Editing an antibody against nitrogen regulatory protein P-II

The starting design was an antibody Fv, a paired heavy chain (HC) and light chain (LC), modelled against a largely helical patch of nitrogen regulatory protein P-II. All structures and binding outcomes here were computed, and confirming them would take experiments.

Target sequence: MKLYNVKLLTITCEILAQENIIEILKKHEITGYTTYEVDGNGARGLRGQGLKTEKNVKVEVIMREEKLQDIVEEISRTLFANYAIVLYVSDVGVLRPEKF

Starting design: VH: DVQLQESGPSLVKPSQTLSLTCSVTGDSVESDYWSWIRKFPGNRLEYMGYVNPDGSTYYNPSLKSRISITRDTSKNQYYLDLNSVTTEDTATYYCANQARGYWGQGTLVTVSA VL: DIVLTQSPATLSVTPGNSVSLSCRASQSVSRFLHWYQQKSHESPRLLIKFASESVSGIPSRFSGSGSGTDFTLSINSVETEDFGMYFCQQNDSRPETFGGGTKLEIK

Predicted complex (target, then binder):
Amino acid sequence: MKLYNVKLLTITCEILAQENIIEILKKHEITGYTTYEVDGNGARGLRGQGLKTEKNVKVEVIMREEKLQDIVEEISRTLFANYAIVLYVSDVGVLRPEKF
Amino acid sequence: DVQLQESGPSLVKPSQTLSLTCSVTGDSVESDYWSWIRKFPGNRLEYMGYVNPDGSTYYNPSLKSRISITRDTSKNQYYLDLNSVTTEDTATYYCANQARGYWGQGTLVTVSA
Amino acid sequence: DIVLTQSPATLSVTPGNSVSLSCRASQSVSRFLHWYQQKSHESPRLLIKFASESVSGIPSRFSGSGSGTDFTLSINSVETEDFGMYFCQQNDSRPETFGGGTKLEIK
Repeated sequence: MKLYNVKLLTITCEILAQENIIEILKKHEITGYTTYEVDGNGARGLRGQGLKTEKNVKVEVIMREEKLQDIVEEISRTLFANYAIVLYVSDVGVLRPEKF
Repeated sequence: DVQLQESGPSLVKPSQTLSLTCSVTGDSVESDYWSWIRKFPGNRLEYMGYVNPDGSTYYNPSLKSRISITRDTSKNQYYLDLNSVTTEDTATYYCANQARGYWGQGTLVTVSA
Repeated sequence: DIVLTQSPATLSVTPGNSVSLSCRASQSVSRFLHWYQQKSHESPRLLIKFASESVSGIPSRFSGSGSGTDFTLSINSVETEDFGMYFCQQNDSRPETFGGGTKLEIK
């Protein structure tokens, strides 16, 4: 059984940013993503004063590296100034790379 | 508090290069996107371009190869150079991070022979 | 480039009355449409972001609605300090573009 290397983009954000993130993903023809609500203390610590009263969400998207740069650039340029967002990229192996 | 301040000449002759400086205080020029926007007589606004946190740039195609945006991280400044200006480049120039609502006061640059 | 068409070009209003300003995009900008106010001799001020989201420090009489191509800025009970220029701006597609503006003036 062979695994093929692709990228996992993981985004943790306040719930207010979720719809905007999804619209950016759709614009880049990403139709498959997973979202779920999370509780947590933000990586910045003191954001927790405001974040204790707001829900956070995680958005996970598997994609090929070719799309990654444009998507991350658009999210950071359009959304980072207005929302609490953390994102990171992981290498993952998939069985069916043609679906990405 | 983030503050932006434009500086540079108010008069430039046609065919010369218009050069402006934006001084940023209260934030790092490396930590966000920093833009140049101009307002023509008659209240038309044009987005000119920006510099990314990693130092790469985006330019409005309408300005093609005439525009250059650079930065000096040690001075916490970024710059606009607009080459080969004509009287049609007469405008008020703003440095901005418009997504965060931060704008300089604007500087009027007149291009005249 | 995405063209944003604002109407009317000039809107005269008596303080205390409510008004609506229109911005229409030449193609969908989703919710990536923002509203600015610019008074004489001042820099633009962000009023509404992402079509309808409030901005800290902006009076609640300002509100926005719409998505896609058709957007509205509403000012409930206009005050004398509200007179000036209003611009819409999109950052859905590069280059970012601005509307031609609506001048709000005293009747």

Residues are numbered sequentially along each chain. LC F32 lay against target N20, E23 and I24, while LC F50 covered target N20, L79, N82 and Y83. Around these rings, LC R31, D92, R94 and E96 formed salt bridges with target E19, K27, E73 and R77, respectively. HC Y33 and Y50 both leaned on target R77. Each new design was made from the best so far, called the reference, and compared with it.

With HC D54F, predicted affinity for the target increased, and this design became the reference. Neither the aspartate nor the phenylalanine at this CDR-H2 position made steady contact with the target, so the contacts did not explain the gain.

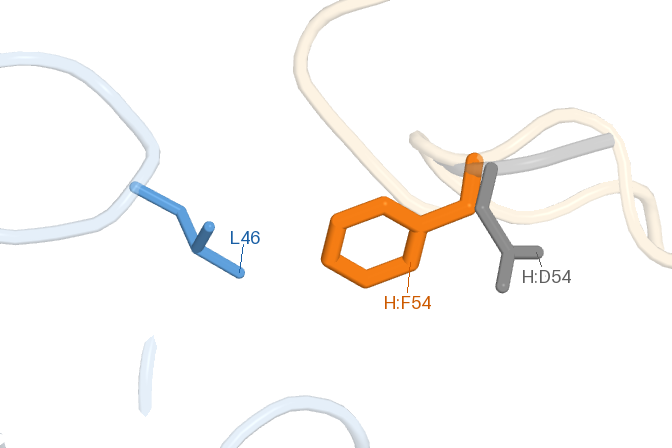
HC D54F near target L46, with the old side chain in gray, the new one in orange and the target in blue. These views use one predicted model apiece and draw its polar contacts as dashes; the text follows the consensus of the predictions, so the two can differ.

The next edit was LC F50L, and the modelled hold on the target became far looser. The CDR-L2 phenylalanine had rested against target N20, L79, N82 and Y83, whereas the leucine design could not be placed reliably. Leucine is also hydrophobic, which suggested that the breadth and flatness of the ring mattered.

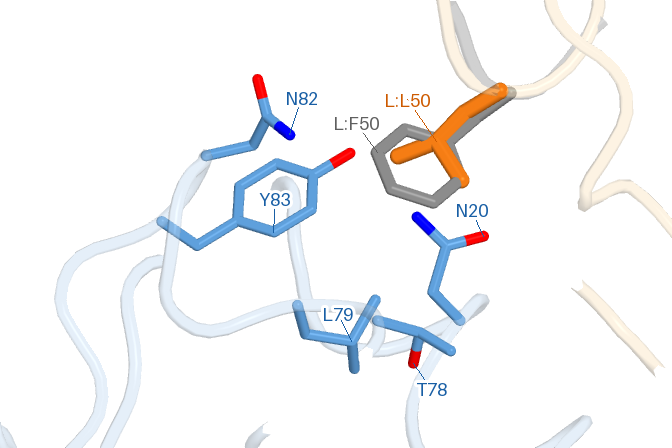
LC F50L laid onto the reference pose, with target N20, T78, L79, N82 and Y83.

The design bearing HC A99F was predicted to engage the target less tightly than the reference. In CDR-H3, the alanine had hydrogen-bonded through its backbone to target N82. Phenylalanine lost that bond and only grazed N82, perhaps because its bulk kept the backbone from approaching.

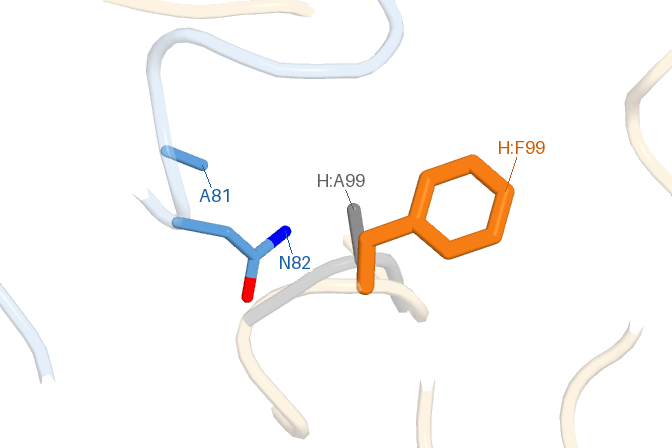
HC A99F beside target A81 and N82.

With LC S93Y, affinity was expected to stay about the same, so the reference was kept. The CDR-L3 serine had only brushed target K27, and the tyrosine settled against it. Meanwhile LC F32 lost its contact with target E23, and the rearrangement brought no clear net benefit.

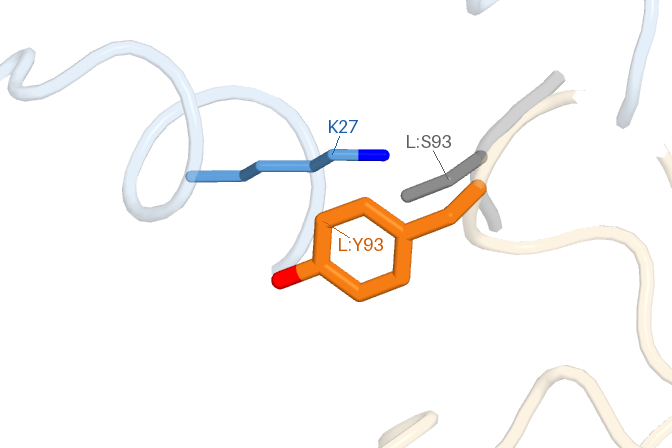
LC S93Y beside target K27.

For LC S30K, the computed effect was a much looser hold. The CDR-L1 serine had hydrogen-bonded to target E23. Lysine might seem a natural partner for a glutamate, but it lay against E23 without forming a salt bridge. Its length or charge may have been hard to accommodate next to LC R31.

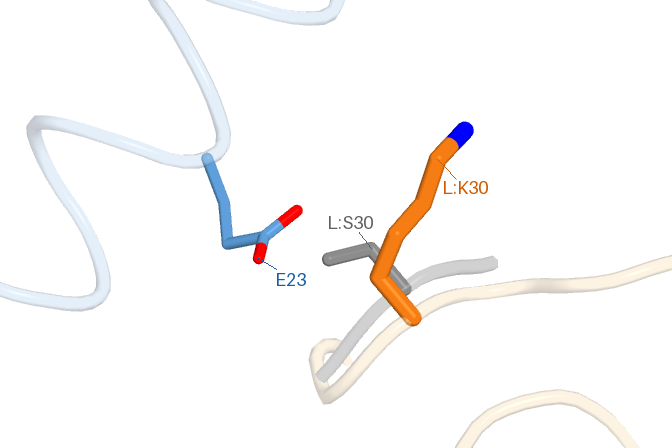
LC S30K beside target E23.

The design carrying HC S31E was predicted to bind about as tightly as the reference and was set aside. The serine in CDR-H1 had no steady partner, and the glutamate just reached target L46, R47 and G48. It formed no salt bridge with R47, so bringing opposite charges near each other was apparently not enough.

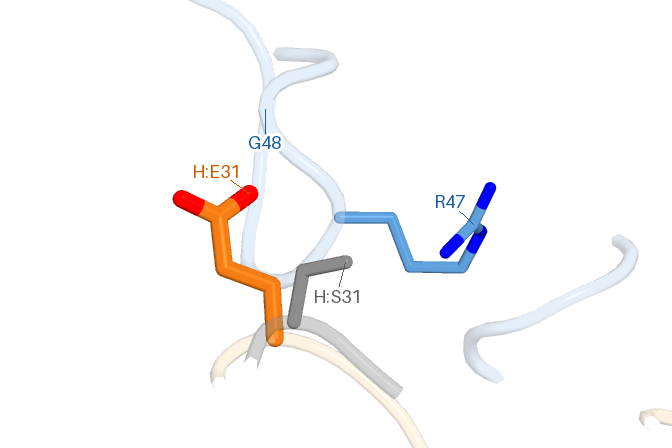
HC S31E with target R47 and G48.

After LC R31H, predicted affinity fell sharply. The CDR-L1 arginine had lain against target E19 and E23, forming a salt bridge with E19 and a hydrogen bond with target N20. With histidine, no dependable binding pose emerged. Histidine is shorter and mostly uncharged at neutral pH, so it probably could not serve this acidic patch in the same way.

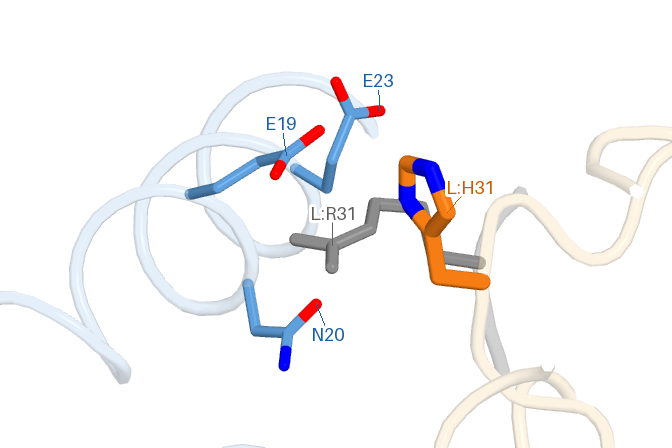
LC R31H with target E19, N20 and E23.

Another edit at that position, LC R31D, left the modelled hold far looser than that of the reference. This design also lacked a trustworthy pose. Aspartate has little of arginine's reach, and it would bring a negative charge toward target E19 and E23, likely replacing attraction with repulsion.

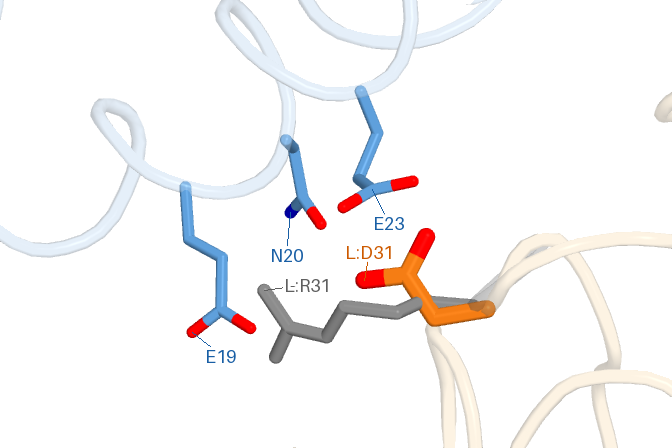
LC R31D laid onto the reference pose, with target E19, N20 and E23.

The design with LC F32Y was computed to engage the target far less tightly than the reference. The CDR-L1 phenylalanine had fitted against target N20, E23 and I24, but the tyrosine design had no convincing placement. Tyrosine adds only a hydroxyl, so there may have been no room for that group, or no partner to repay the cost of burying it.

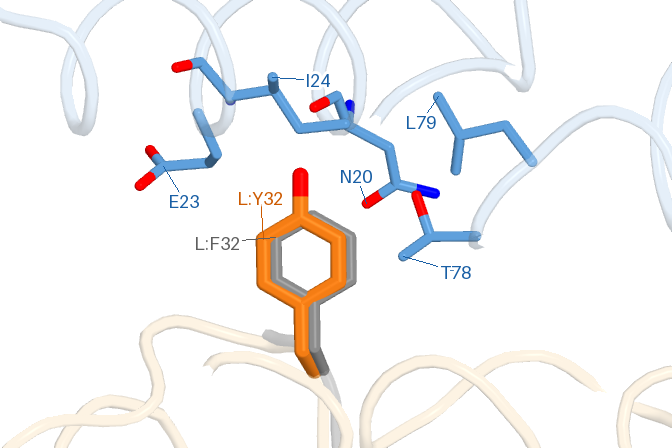
LC F32Y laid onto the reference pose, with target N20, E23, I24, T78 and L79.

With LC S30A, predicted affinity hardly moved, and the serine was retained. Alanine gave up the hydrogen bond to target E23 but stayed in contact with that residue. The bond therefore seemed dispensable, and the earlier trouble with lysine more likely came from what it added than from the missing hydroxyl.

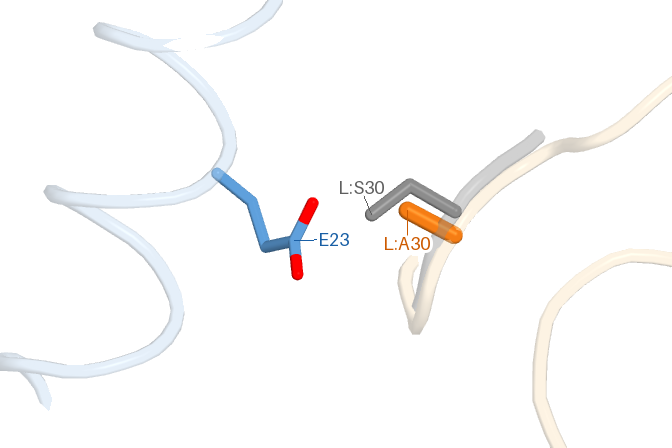
LC S30A beside target E23.

The edit LC D92R made the computed hold neither appreciably tighter nor looser, and the reference stood. The CDR-L3 aspartate had formed a salt bridge with target K27 while sitting near the like charge of target E74. Arginine kept the backbone hydrogen bond to K27 and lay along that lysine despite their shared positive charge, while LC F32 lost contact with target E23. Gains and losses may have cancelled, but the salt bridge did not appear essential.

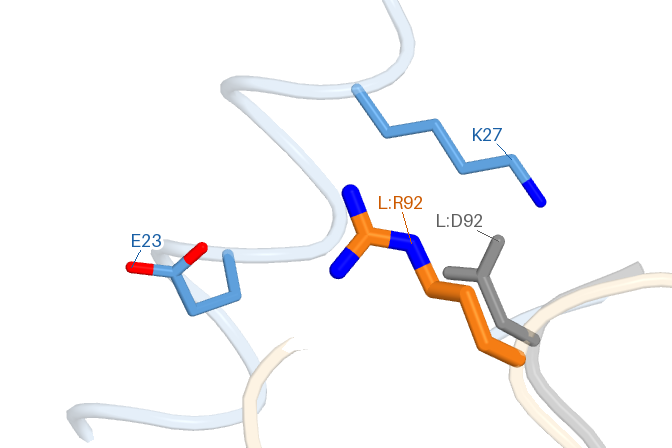
LC D92R with target E23 and K27.

The design bearing LC F50Q was predicted to bind far more weakly than the reference. Once a flexible, polar glutamine replaced the ring against target N20, L79, N82 and Y83, the antibody's position became uncertain. Together with the leucine result, this pointed to a need for an aromatic face here.

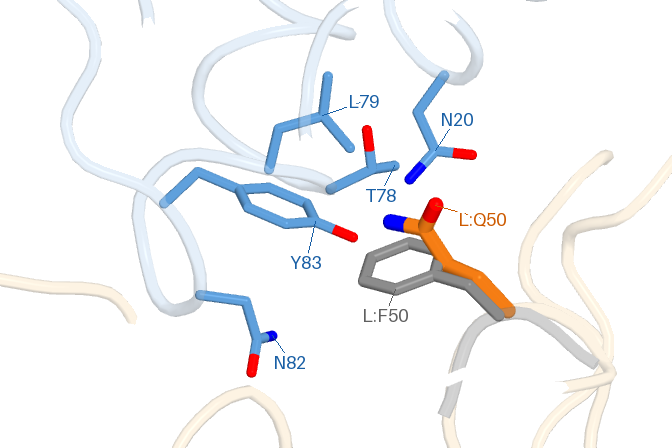
LC F50Q laid onto the reference pose, with target N20, T78, L79, N82 and Y83.

With LC S93E, expected affinity stayed roughly level, and the edit was dropped. Like the serine before it, the glutamate only skimmed target K27. Its negative charge produced no salt bridge, consistent with a position on the fringe of the interface.

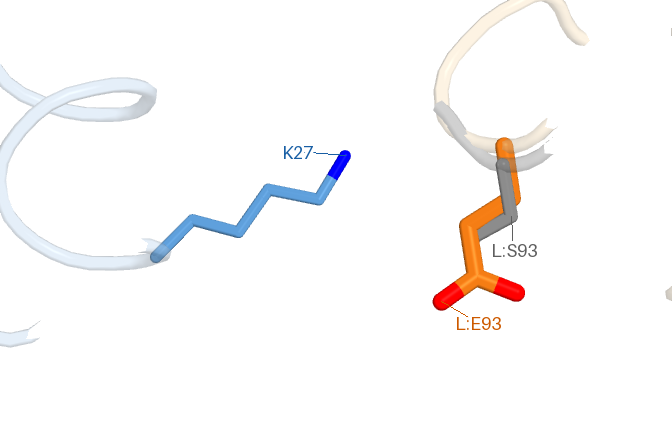
LC S93E beside target K27.

For LC D92F, the predicted effect was a far tighter hold, and this design, still carrying HC D54F, became the reference. Phenylalanine gave up the salt bridge to target K27, kept the backbone hydrogen bond, and rested against both K27 and target E23. Nearby, LC F32 traded contact with target E23 for L79. LC S30 gained packing against target E23, as did HC Y33 against target E73.

Charged residues have hydrocarbon stems, and the ring probably made good use of those on E23 and K27. Removing the negative charge near target E74 was unlikely to be the whole explanation, since arginine had also done that without a predicted gain.

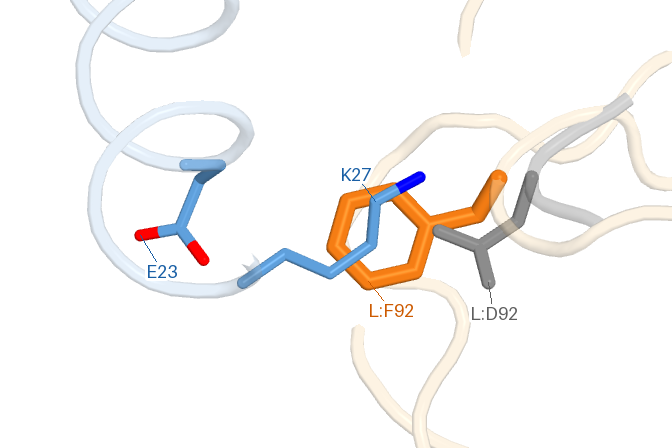
LC D92F with target E23 and K27.

The design adding LC S93Y to this new reference was predicted to bind about as tightly as the reference did, and it was not kept. Tyrosine again turned a glancing touch on target K27 into fuller contact. Whether aspartate or phenylalanine sat next door, that extra contact seemed to count for little.

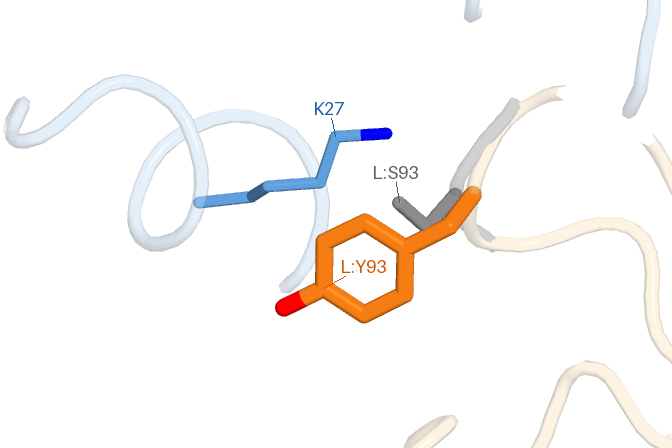
LC S93Y beside target K27.

The best design overall was HC D54F + LC D92F, with a confidently modelled interface and far stronger predicted binding than the start.

Final design: VH: DVQLQESGPSLVKPSQTLSLTCSVTGDSVESDYWSWIRKFPGNRLEYMGYVNPFGSTYYNPSLKSRISITRDTSKNQYYLDLNSVTTEDTATYYCANQARGYWGQGTLVTVSA VL: DIVLTQSPATLSVTPGNSVSLSCRASQSVSRFLHWYQQKSHESPRLLIKFASESVSGIPSRFSGSGSGTDFTLSINSVETEDFGMYFCQQNFSRPETFGGGTKLEIK

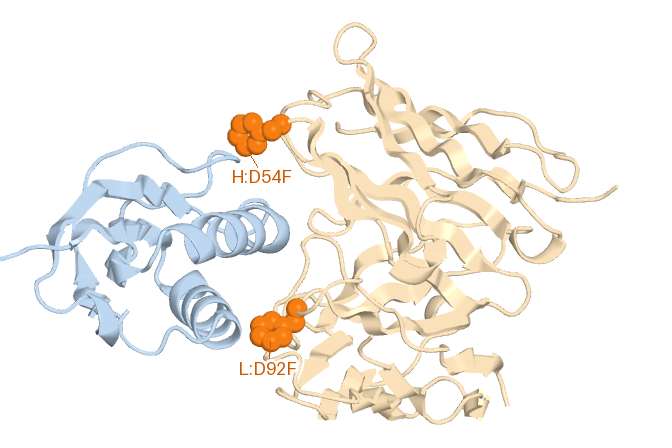
The whole final complex, with the target in pale blue, the binder in pale orange and the side chains of HC D54F + LC D92F as orange spheres.

Against this target, the predictions favored a cluster of light-chain phenylalanines: LC F50 on target N20, L79, N82 and Y83, LC F32 on target N20, I24, T78 and L79, and LC F92 across target E23 and K27. Beside them, they favored a long, positive arginine at LC 31 for target E19 and N20, and a small residue at HC 99 that let the backbone reach target N82. Serine or alanine suited LC 30, and phenylalanine was preferred at HC 54 for no visible reason.

Other parts of the final interface were never varied, so their importance remained untested. These included HC Y33 and Y50 around target E73 and R77, salt bridges from HC D32 to target R47 and LC E96 to target R77, and hydrogen bonds from LC K49 and E53 to target N82 and Y83, respectively.

The predictions argued against losing the ring at LC 50, adding a hydroxyl at LC 32, replacing the arginine at LC 31, or putting large side chains at LC 30 and HC 99. Edits at LC 93 and HC 31 made little difference, and placing a new charge near an opposite one never improved predicted binding. What they favored most was keeping the existing rings and LC R31 intact while laying another ring across target E23 and K27.